User: What chemical problem does this site on a bacterial histidine kinase/HSP90-like ATPase domain-containing protein pose?

Target: MIENVYNYQENLKKDGVYFSVTGPFSHILMEGIADILKKKMTLENIKMSTMMNVYSVVVEQVQNIIRYSAEVIPGEIMGEKNPEIRLGTLVVGYEDEHYFVVSGNQVRNTDAKRLRERLTALRLMTKDELKQHYKEQRRKDREPTSQGAGLGFIEIARKAERLEFDFHPINETVSFFSLRIIV

Starting minibinder: MSNRKYTKEEVIEQIKEDLEDLKNVVKEFLKIVEESDDPEKDELVQKHLMIVKFVYEAVILSAEFLLKNLK

In silico complex, binder last:
């Protein structure tokens, strides 16, 4: 439990956190995260390939929150604005010689089973298997009957040194999905 | 730690490496556009454009940083 801002900030520093956000997620937030990461990692003279891999994982995890979080508040419905705003958490940092990206959001229990099965399968694949799986999924996504949403976790798994996940039951309807990617 | 300084040769070499990375990201983006039936509405195209923008802007920031820390 965070008791004051100083203790909160010191705990984040101890954990190697560059950026942490909890709350509403949007494409505008994504742009801000990109700016923070570019500046922070450039000041630390990080390789461009590493910066790209971290950002790619961030993009996928933020998009997952925006699309699938079961924790929703009303958005503005006027015009073309999004009618629902989805809540979640994203943490980016560096620890033990690796960058990490952690996301968290509520998911429906019906989705949790499917996600657990998919992430378990992806975690077991070698990098060569993931490369082939990506190519096949890209072809499937181009088919007329495709739902178009299969590539994100494959891309995450391709970028990850290690992928960890958890589903914590909240109630009969939702669980809390956590995804930790070591880049 | 205090800021490191870079020789002119180090700056040139780093910028060349960054430009090669940018070139490769753009090549991948173009391939994704060519494979898409409707690039404007293709989420994969839009995702790769985000990556291109990130790298392009990072190359500029890196160059500015290196020039400010030239020996």

Reply: The largely helical surface mixes methionines and other nonpolar residues with charged ones, so a binder must cover greasy patches without stranding charges away from water. All structures and binding outcomes here are computed, and none comes from an assay.

User: What does V55E, in binder helix 2, do?

Reply: Predicted binding is weaker. Valine rests against target M48 and M52, whereas glutamate keeps only M48, and binder D21 loses its contact with that residue. A carboxylate probably suits these methionines poorly. The starting design remains the baseline.

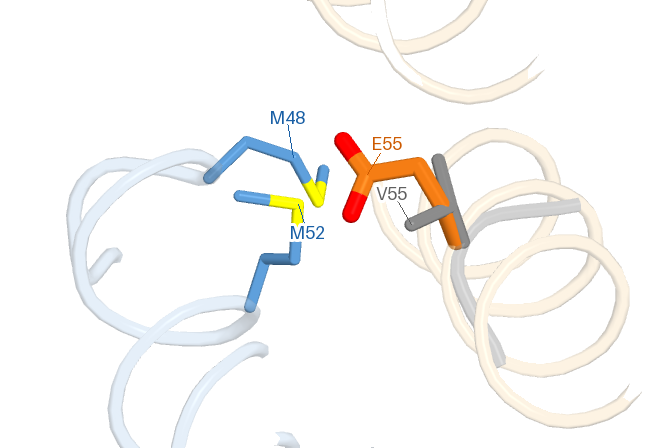
V55E beside target M48 and M52, with the old side chain gray, the new one orange and target residues blue. The close-ups each come from a single predicted structure, whose polar contacts are dashed; the text follows the consensus of the predictions, so the two can differ.

User: And D21T, in helix 1?

Reply: It brings a predicted gain and joins the baseline. Aspartate meets target M48, while threonine also reaches M52, and binder Y6 settles against target N45. Trading a charge for a methyl-bearing side chain plausibly suits the methionines.

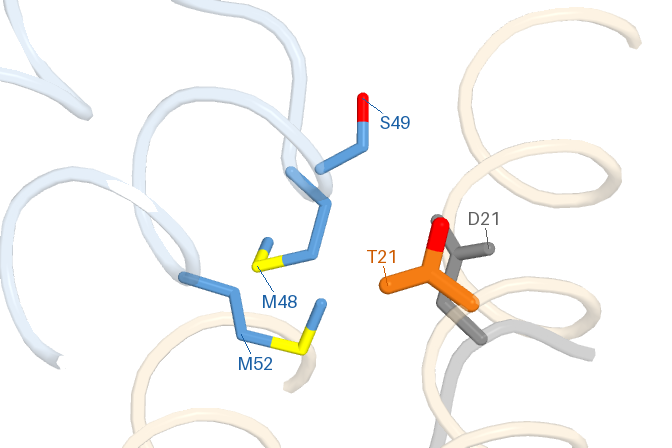
D21T with target M48, S49 and M52.

User: What about S36I/L44P, in a loop and helix 2 respectively?

Reply: The predicted loss is large. Binder S36 has no stable contact, but L44 lies against target R138 and L151. The variant cannot be placed reliably, so its contacts are unknown. Proline may disrupt the helix, though neither substitution is tested alone.

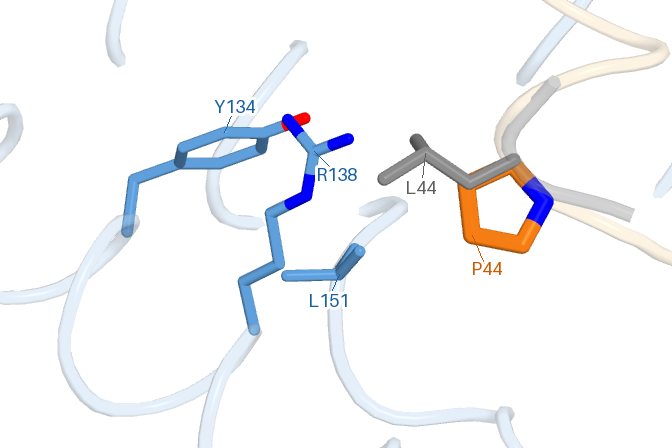
L44P with target Y134, R138 and L151.

User: How does K31F/F65L, one substitution in each helix, fare?

Reply: Predicted binding is about level. Phenylalanine presses on target R138, which lysine only grazes, and leucine preserves the contacts with target T42 and L43. The contacts gained with D21T disappear, perhaps offsetting any benefit. Neither substitution is kept.

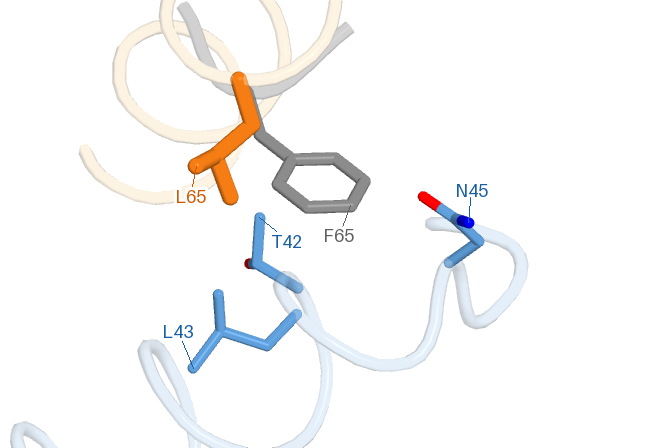
F65L with target T42, L43 and N45.

User: What happens with F54R, in helix 2?

Reply: Predicted binding is far weaker. Phenylalanine nestles among target A34, L37, K38, M51 and Y55, while arginine yields no trustworthy bound arrangement. This mostly nonpolar pocket probably cannot compensate for burying a charge.

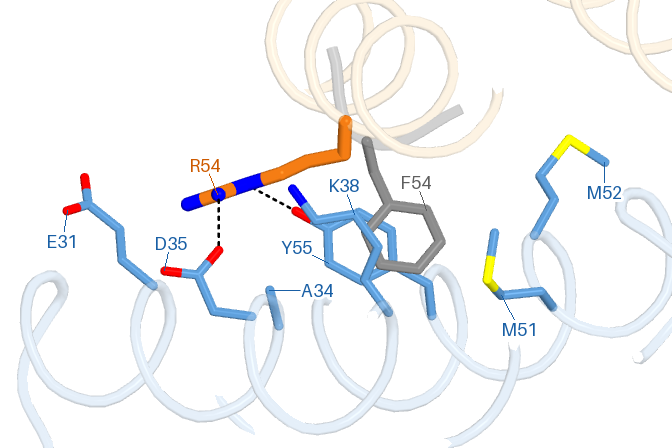
F54R with target E31, A34, D35, K38, M51, M52 and Y55.

User: And F54Y/F65P, both in that helix?

Reply: This round gives a large predicted loss. Tyrosine stays in the pocket but loses target L37, while proline loses target L43 and only skims T42. Binder Y6, T21 and I51 also shed contacts. A buried hydroxyl, a distorted helix or both could be responsible.

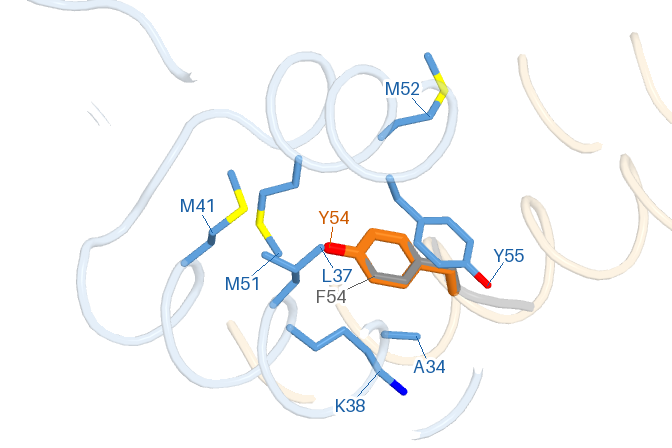
F54Y with target A34, L37, K38, M41, M51, M52 and Y55.

User: What does L61K, also in helix 2, do?

Reply: Predicted binding hardly moves, and the baseline stands. Leucine covers target K38, K39 and T42, whereas lysine merely brushes K38 and T42. Binder Y6 and T21 lose contacts too. The contacts do not explain this tolerance.

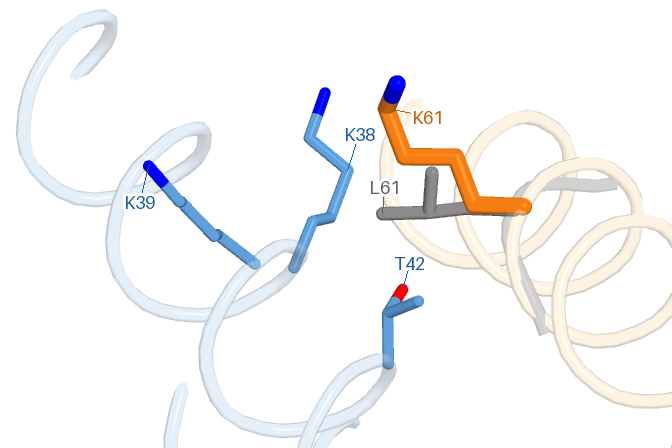
L61K with target K38, K39 and T42.

User: How about I51V, in the same helix?

Reply: There is no clear predicted change, so isoleucine stays. Both side chains meet target M52, Y55 and S56, and binder K47 adds a contact with target Q63. The smaller branched hydrocarbon apparently suffices.

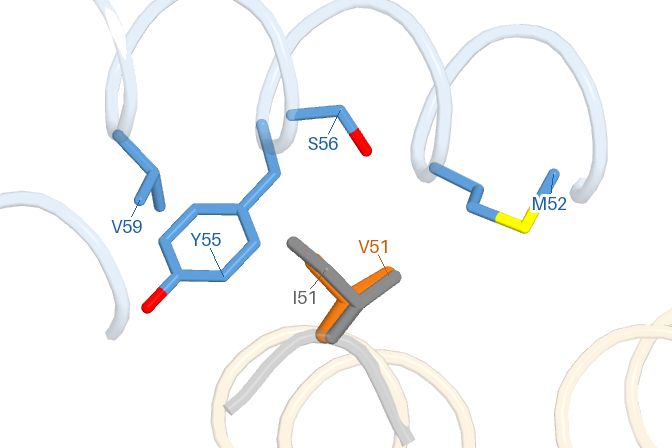
I51V with target M52, Y55, S56 and V59.

User: And Y6Q, in the N-terminal loop?

Reply: Predicted binding is much the same, and tyrosine is retained. Its ring leans on target N45, which glutamine scarcely reaches, and binder T21 slips off target M52. This loop contact seems to contribute little.

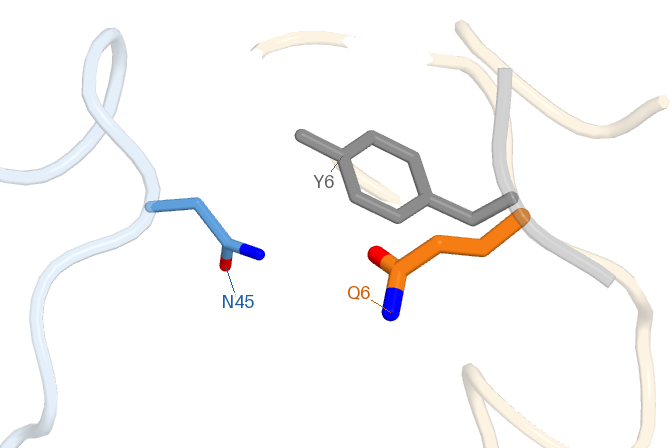
Y6Q with target N45.

User: What comes of V25A/S62R, in helices 1 and 2?

Reply: Predicted binding is stronger, and both enter the baseline. Alanine largely gives up valine's contact with target M52. Where serine only grazes target T42 and M48, arginine lies against T42 and M51 and hydrogen-bonds to N45 and the I46 backbone. Its reach to this target loop may explain the result, but the substitutions are not separated.

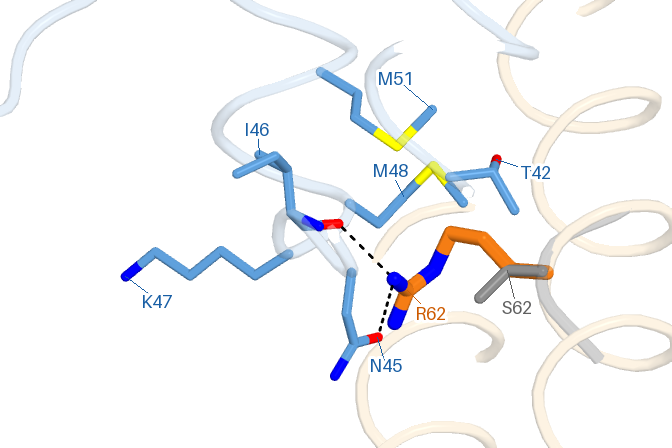
S62R with target T42, N45, I46, K47, M48 and M51.

User: What about I32L, in helix 1?

Reply: It leaves predicted binding essentially unchanged and is dropped. Isoleucine skims target Y134 and R138, and leucine skims only R138, so neither seems closely engaged. Elsewhere, binder Y6 gains a hydrogen bond to target N45.

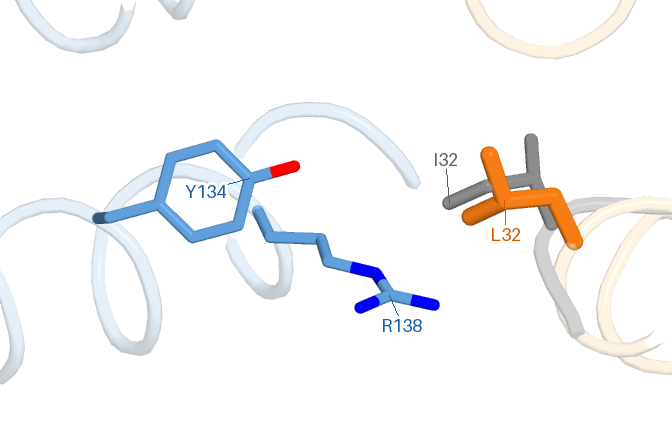
I32L with target Y134 and R138.

User: How does D18W/R62Y, spanning both helices, compare?

Reply: The result is a predicted loss. Tryptophan touches target M48, as aspartate does. Tyrosine contacts target T42, N45, M48 and M51 and hydrogen-bonds to the M41 and I46 backbones, but lacks arginine's bond to N45. Binder Q14 loses its bond to that asparagine too, while binder E17 gains contacts with target K47 and M48. The lost bonds or added bulk may matter, though neither substitution can be singled out.

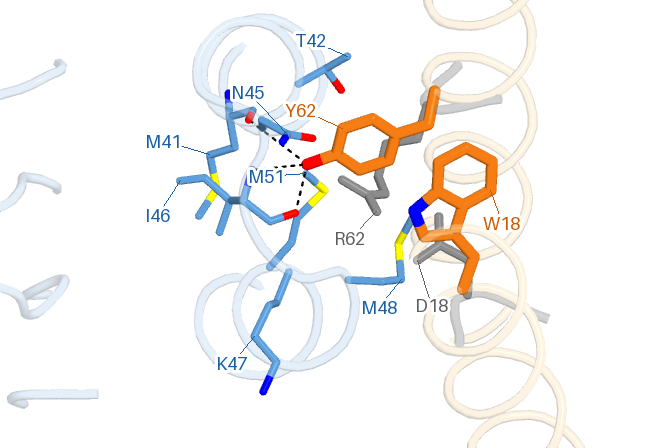
D18W/R62Y with target M41, T42, N45, I46, K47, M48 and M51.

User: And E28F, in helix 1?

Reply: Predicted binding holds steady, as does the baseline. Glutamate has no lasting partner, whereas phenylalanine meets target Y134. Binder K47 and H48 engage target E155, and binder T21 reaches target S49, but the bond from binder Q14 to target N45 goes. Extra contacts need not mean a predicted gain.

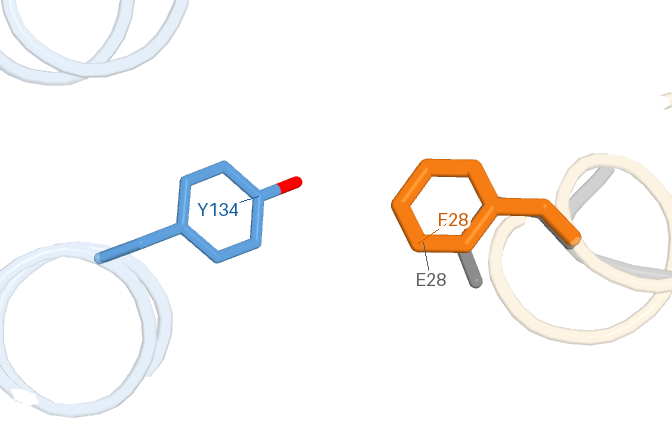
E28F with target Y134.

User: What does K47E/F54D do in helix 2?

Reply: It makes predicted binding much weaker. Lysine's salt bridge to target E60 becomes a pairing of like charges. Aspartate forms a salt bridge with target K38 and a hydrogen bond with Y55, but abandons the ring's contacts with target A34, L37 and M51. Binder Q14 and R62 also lose their bonds to target N45. Repulsion and an underfilled pocket may both contribute.

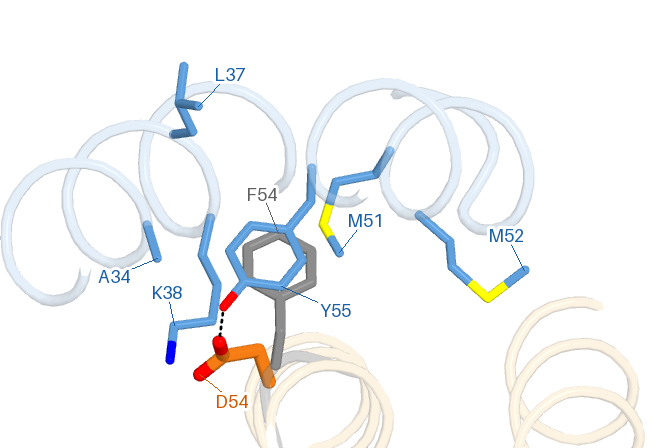
F54D with target A34, L37, K38, M51, M52 and Y55.

User: How about F65S, in the same helix?

Reply: Predicted binding is comparable, and serine is not adopted. Phenylalanine's packing against target T42 and L43 dwindles to a light touch on T42, while binder Y6, T21 and I32 gain contacts. With leucine also tolerated, the ring looks dispensable.

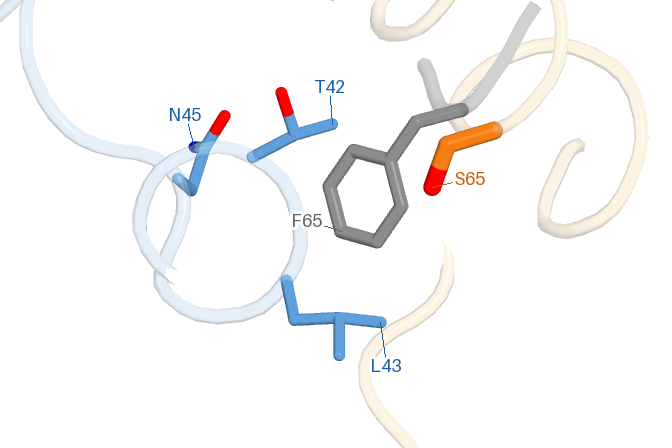
F65S with target T42, L43 and N45.

User: Which design is best overall?

Reply: The one carrying D21T/V25A/S62R, with far stronger predicted binding than the start and a confidently modelled interface.

Its sequence: MSNRKYTKEEVIEQIKEDLETLKNAVKEFLKIVEESDDPEKDELVQKHLMIVKFVYEAVILRAEFLLKNLK

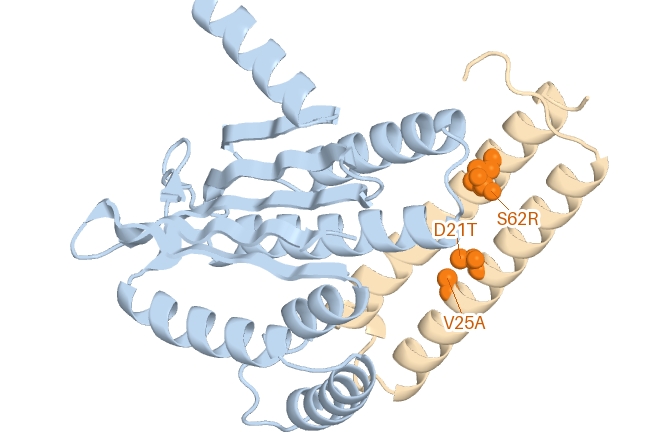
The final complex, with the target pale blue, the binder pale orange and the side chains changed by D21T/V25A/S62R as orange spheres.

User: What does this target want from a binder?

Reply: The predictions favor an interface built on binder helix 2, with F54 filling the pocket beside target L37 and Y55. Against target M48 and M52, they favor compact, uncharged side chains such as binder V55 and T21, while isoleucine or valine serves at binder position 51.

Around that core, the favored design has R62 donating hydrogen bonds to target N45 and I46, K47 pairing with target E60, and L44 resting on target R138 and L151, although the evidence for each comes from paired substitutions. Binder positions 6, 28, 31, 32, 61 and 65 appear more forgiving.

The predictions argue against charge at binder positions 54 and 55 and, less directly, against helical prolines or an acid facing target E60.